The target is bacterial lactoylglutathione lyase.

Target sequence: MKLGYIVIYVEDVPQVINFYKSAFGFETRFIYEQQGNIDYGELETGDTVLAFASHQLGEMNLQGKYEKVSAKGNPFGYELAFVSDDVNAAYQKAIEAGAISVSEPTEKPWGQTVAYVRAQEGTLIEICNPIPK

Starting nanobody binder, numbered sequentially along the chain: EVQLLESGGGEVQPGGSLRLSCAASGFDIDRYVMSWYRQAPGKQREWVSHIIGHLFTFYAESVKGRFTISRDNAKNTLYLQMSSLRAEDTAVYYCAREKNLVIDSRDVWGQGTLVTVKP

All structures and effects on binding described here come from computational prediction, and none has been measured in a laboratory.

What happens when the binder takes the substitution Asp30His in CDR1?

Result: The design is far inferior to the start by the score. Binder Asp30 forms a salt bridge and a backbone hydrogen bond with target Arg29, whereas the histidine variant cannot be placed reliably on the target. A mostly neutral ring is probably a poor replacement for a negative charge beside arginine. The starting sequence remains the current lead.

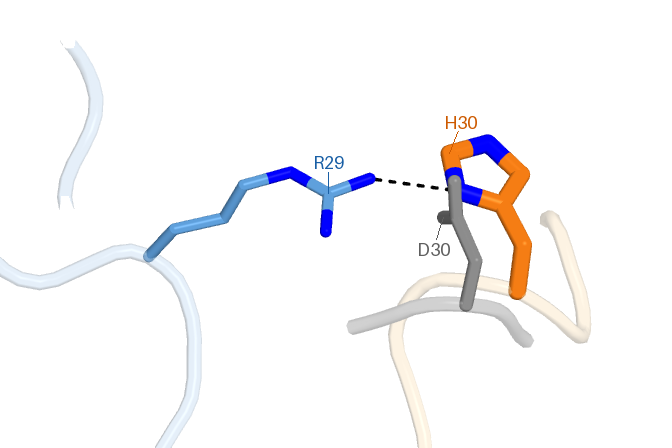
Asp30His beside target Arg29, with the old side chain in gray, the new one in orange and the target in blue. Each close-up shows one of several predicted models, with close polar atoms joined by dashes; the text counts only contacts that most of the models share.

How does Val33Thr, also in CDR1, affect the binder?

Result: It outperforms the start in silico and becomes the current lead. Binder Val33 rests against target Tyr32, while the similarly sized but more polar threonine only grazes target Phe30 and Tyr32. Binder His50 and Phe58 now both meet target Tyr32, and Phe58 gives up target Ile38. The gain may come from this rearrangement around the tyrosine more than from threonine's own contacts.

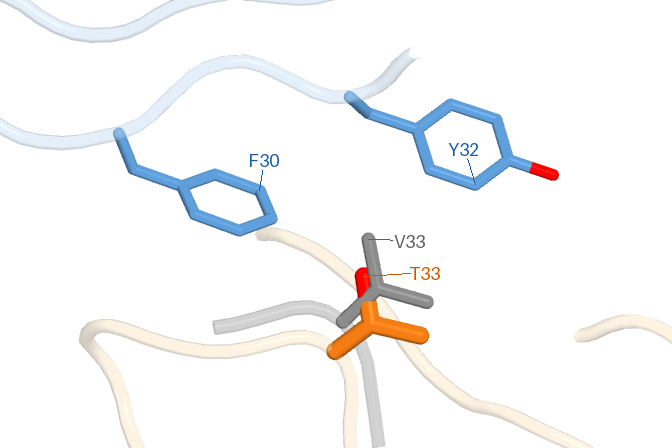
Val33Thr with target Phe30 and Tyr32.

What does His54Tyr do in the binder's CDR2?

Result: The design is about level with the current lead by the score, and the substitution is not kept. Either ring lies against target Tyr5, so the larger aromatic side chain appears to add nothing useful.

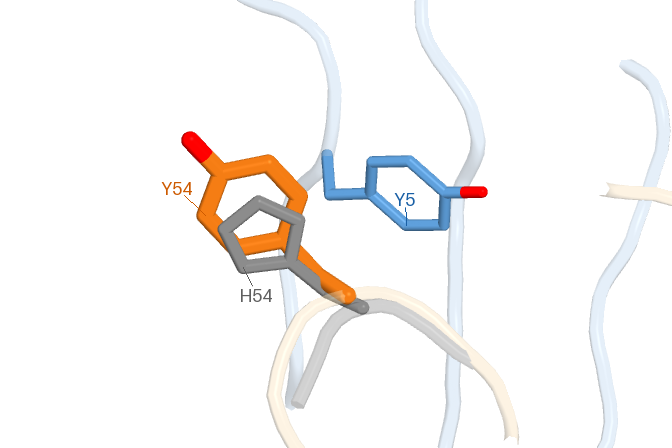
His54Tyr next to target Tyr5.

How does the binder fare with Leu101Tyr in CDR3?

Result: It underperforms the current lead by a wide margin in silico, so leucine stays. Binder Leu101 has only a glancing contact with target Glu33, while tyrosine settles against target Ile31. That apparent gain in packing does not explain the loss, though the loop may accommodate a rigid ring poorly.

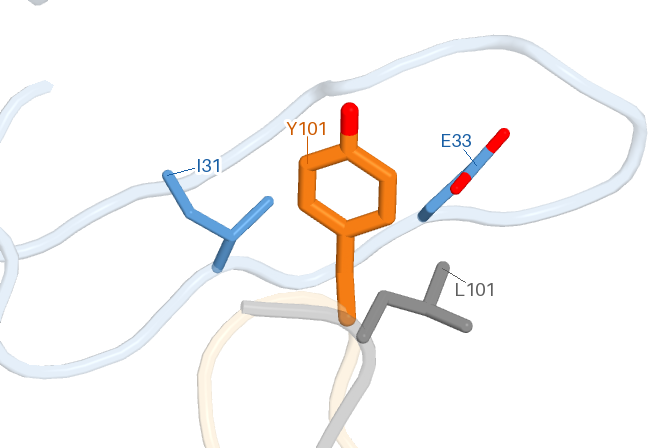
Leu101Tyr with target Ile31 and Glu33.

What follows from Asn100Tyr at the neighboring binder position?

Result: By the score, this design is far inferior to the current lead, and it is dropped. Binder Asn100 only brushes target Arg29 and Phe30. Tyrosine makes fuller contact with that phenylalanine, but binder Phe58 loses target Tyr32 and binder Val102 loses target Thr28. Making room for the ring seems to disturb packing elsewhere.

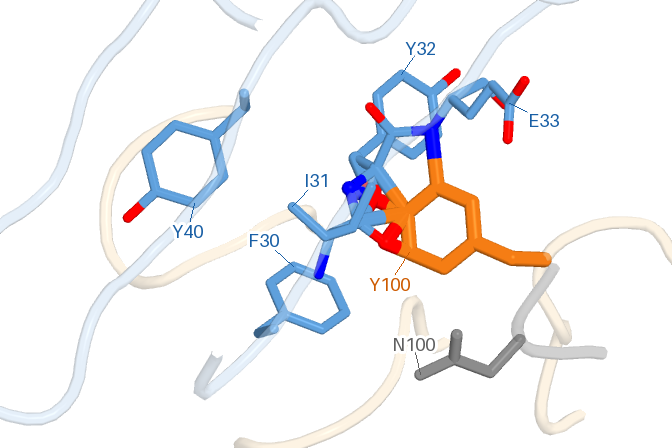
Asn100Tyr, with the old binder laid onto the new pose, near target Phe30, Ile31, Tyr32, Glu33 and Tyr40.

What is the effect of Asp30Pro in the binder's CDR1?

Result: The design heavily underperforms the current lead in silico and is set aside. The salt bridge to target Arg29 gives way to faint contacts with target Tyr5 and Arg29, and binder Phe56 comes away from target Met60. Proline also restricts the backbone, but since histidine fares badly here too, the missing negative charge is the simplest shared explanation.

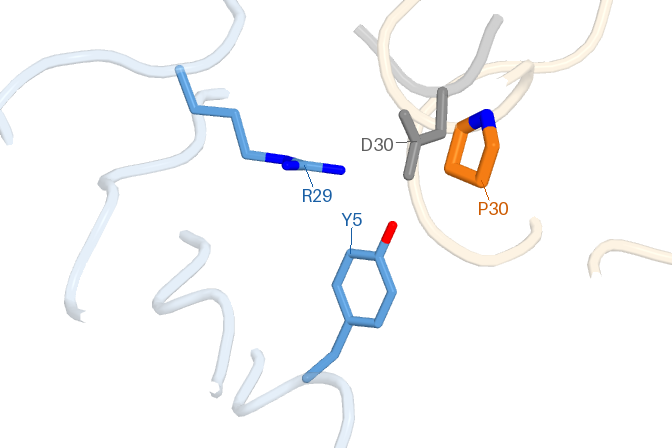
Asp30Pro with target Tyr5 and Arg29.

How does Ile52Val, which shortens a CDR2 side chain by one carbon, compare with the current lead?

Result: The two are comparable by the score, and isoleucine is retained. Both side chains nestle against target Phe30, Tyr32 and Tyr40. This aromatic patch seems to accept either branched hydrocarbon.

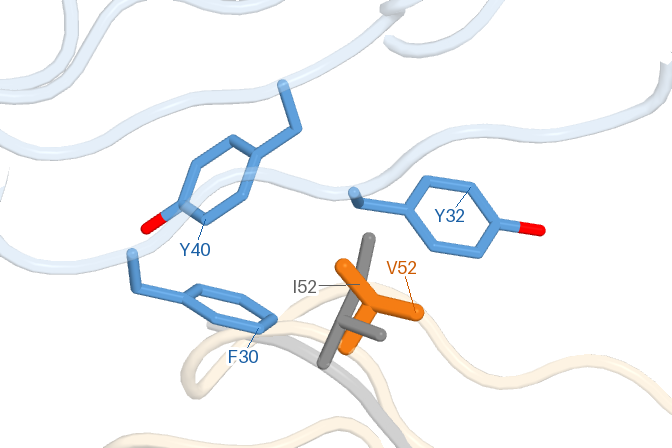
Ile52Val among target Phe30, Tyr32 and Tyr40.

What happens with Gly53Met, the next position along the binder?

Result: In silico it severely underperforms the current lead, which keeps its glycine. Binder Gly53 lies just within reach of target Phe30, Tyr40 and Glu42, and with methionine no dependable binding arrangement is predicted. There may be too little room for a side chain, or the loop may need a backbone shape that favors glycine.

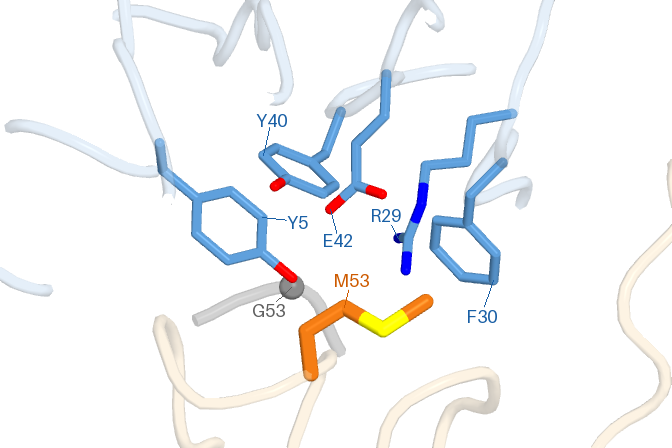
Gly53Met with target Tyr5, Arg29, Phe30, Tyr40 and Glu42.

How does the binder respond to His54Pro in CDR2?

Result: This design is superior by the score and becomes the current lead, carrying Val33Thr/His54Pro. Proline sits against target Tyr5 just as histidine and tyrosine do, so the contact alone does not account for the gain. One possibility is that its ring, which locks a backbone angle, holds CDR2 in a shape that suits the target.

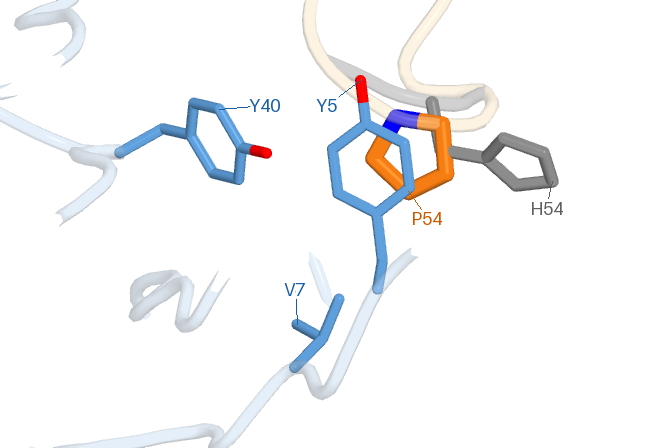
His54Pro with target Tyr5, Val7 and Tyr40.

What does Asn100Thr change in the binder's CDR3?

Result: It performs about as well as the current lead in silico and is not adopted. In that lead, binder Asn100 forms a hydrogen bond to the backbone of target Arg29. Threonine has no lasting contact with the target, but binder Val102 gains target Phe30 and Ile31. The new packing may roughly offset the lost bond.

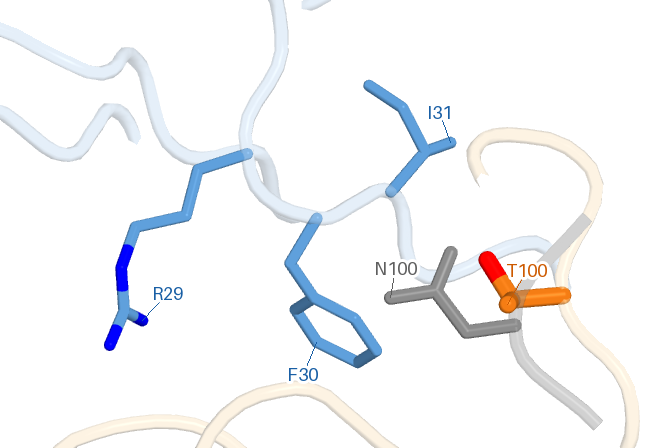
Asn100Thr near target Arg29, Phe30 and Ile31.

And what does Asn100Ser do at the same position?

Result: The design outperforms the current lead in silico and replaces it, now carrying Val33Thr/His54Pro/Asn100Ser. Serine also gives up the hydrogen bond to target Arg29 and makes no persistent contact of its own. However, binder Leu101 now meets target Ile31, and binder Val102 gains target Arg29 and Phe30. Being smaller than threonine and unbranched, serine plausibly gives its hydrophobic neighbors more freedom to settle, which would also fit the poor showing of bulky tyrosine.

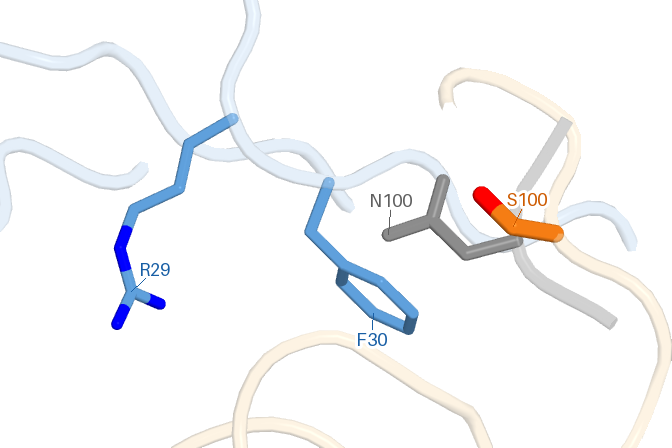
Asn100Ser near target Arg29 and Phe30.

What is the outcome of Ile52Asn in the binder's CDR2?

Result: It is greatly inferior to the current lead by the score and is discarded. Binder Ile52 is in contact with target Phe30, Tyr32 and Tyr40, while asparagine leaves the binder's placement uncertain. Since valine is tolerated, the likely problem is polarity: an amide pressed against these rings would shed water without finding equally good hydrogen bond partners.

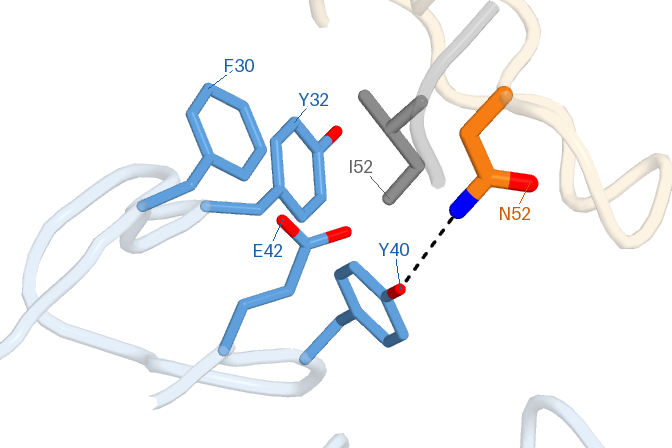
Ile52Asn with target Phe30, Tyr32, Tyr40 and Glu42.

How does Gly53Ala, which adds a methyl group to CDR2, turn out?

Result: The design underperforms the current lead in silico, so glycine stays. Binder Gly53 lightly contacts target Tyr5, Tyr40 and Glu42 in that lead. Alanine presses against target Tyr40, but binder Phe56 loses target Met60. The penalty is milder than with methionine, suggesting a tight space where the cost grows with side chain size.

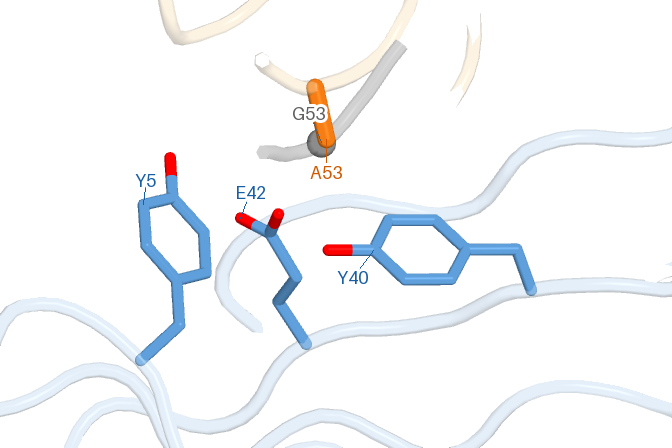
Gly53Ala with target Tyr5, Tyr40 and Glu42.

What comes of Leu101His in the binder's CDR3?

Result: The score puts it far below the current lead, and it is not carried forward. Histidine keeps leucine's contact with target Ile31, yet binder Val102 parts from target Thr28, Arg29 and Phe30. The polar ring may shift the loop enough to unseat its neighbor.

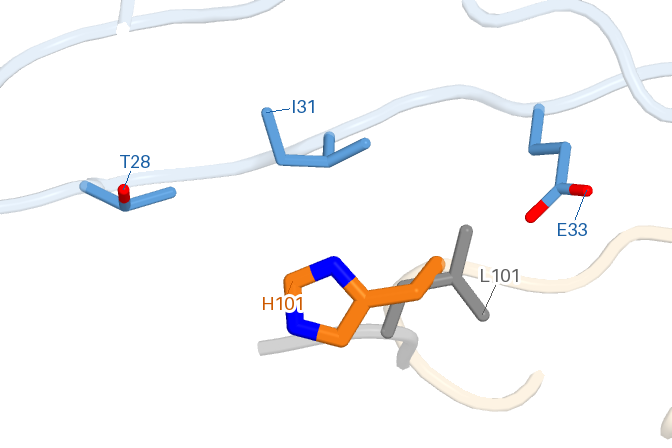
Leu101His with target Thr28, Ile31 and Glu33.

How does the binder do with Thr57Ala in CDR2?

Result: The score is essentially unchanged, and the current lead keeps threonine. Both residues merely skim target Met60. Binder Pro54 picks up target Val7 without an evident benefit. The threonine side chain probably contributes little to the interface.

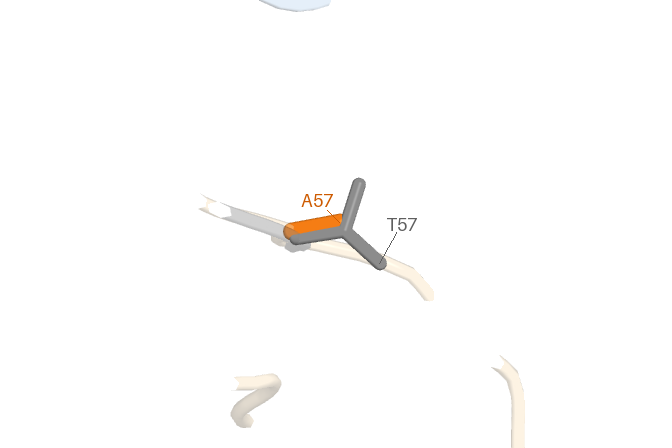
Thr57Ala, with no target residue close enough to be drawn.

What is the effect of Tyr32Ile in the binder's CDR1?

Result: This design underperforms the current lead sharply in silico and is not kept. Binder Tyr32 has only marginal contact with target Phe30, yet isoleucine yields no trustworthy model of the complex. So slight a contact does not explain the loss, and the tyrosine may instead support the binder's own loops.

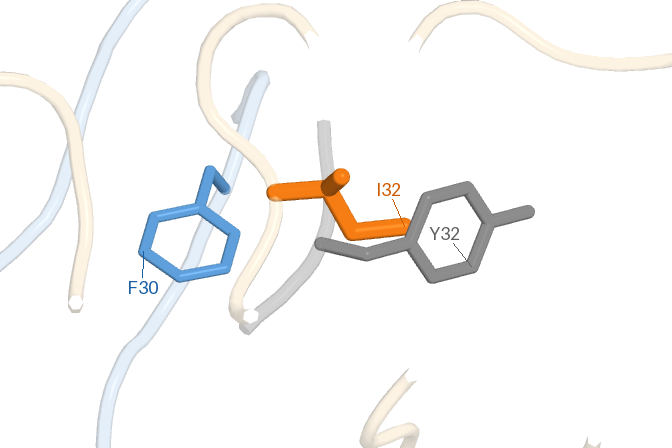
Tyr32Ile, with the variant laid onto the earlier design's pose, near target Phe30.

What happens when the binder takes Leu101Trp in CDR3?

Result: It is far inferior to the current lead by the score, and leucine remains. Where binder Leu101 rests on target Ile31, tryptophan lies against target Glu33, and binder Val102 loses target Thr28, Arg29 and Phe30. Tyrosine, histidine and tryptophan all do badly here despite differing in size and polarity, which suggests that flat rings fit this part of the loop less well than leucine does.

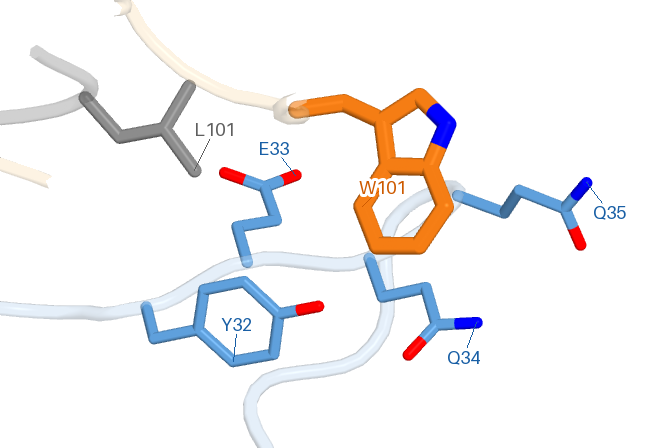
Leu101Trp, with the old binder laid onto the new pose, near target Tyr32, Glu33, Gln34 and Gln35.

The best design overall is Val33Thr/His54Pro/Asn100Ser. It far outperforms the start in silico, and its interface is predicted with confidence.

Final sequence: EVQLLESGGGEVQPGGSLRLSCAASGFDIDRYTMSWYRQAPGKQREWVSHIIGPLFTFYAESVKGRFTISRDNAKNTLYLQMSSLRAEDTAVYYCAREKSLVIDSRDVWGQGTLVTVKP

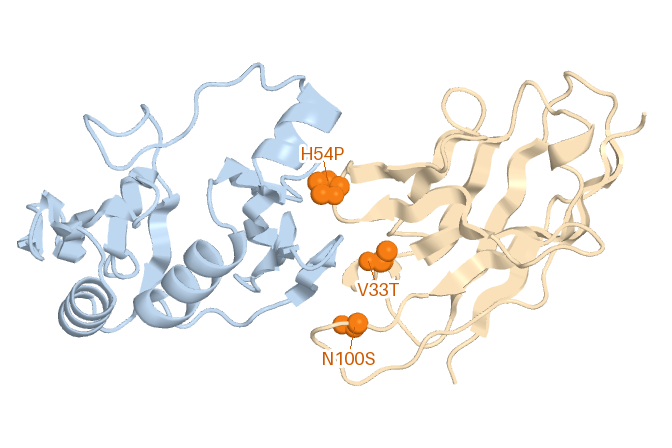
The whole final complex, with the target in pale blue, the binder in pale orange and the side chains of Val33Thr/His54Pro/Asn100Ser as orange spheres.

Against this target, the predictions favor a largely hydrophobic CDR2 supported by charge pairing in CDR1 and aliphatic packing in CDR3. Binder position 52 does well with isoleucine or valine against target Phe30, Tyr32 and Tyr40, followed by glycine at 53 and proline at 54, beside target Tyr5. Binder Phe56 covers target Tyr9, Tyr40, Ala53, Leu57, Met60 and Asn61, and binder Leu55 makes a backbone hydrogen bond to that asparagine, although neither position is varied here. Threonine is favored over valine at binder position 33, where it goes with binder His50 and Phe58 engaging target Tyr32.

The predictions also favor aspartate at binder position 30, opposite target Arg29, while binder Arg31 pairs with target Glu44. In CDR3 they prefer a small serine at 100 and leucine at 101, with binder Val102 lying along target Thr28 to Ile31. They argue against removing the binder's negative charge at 30, putting a polar amide at 52, adding a side chain at 53, placing aromatic rings at 100 or 101, or exchanging the binder's own Tyr32 for isoleucine.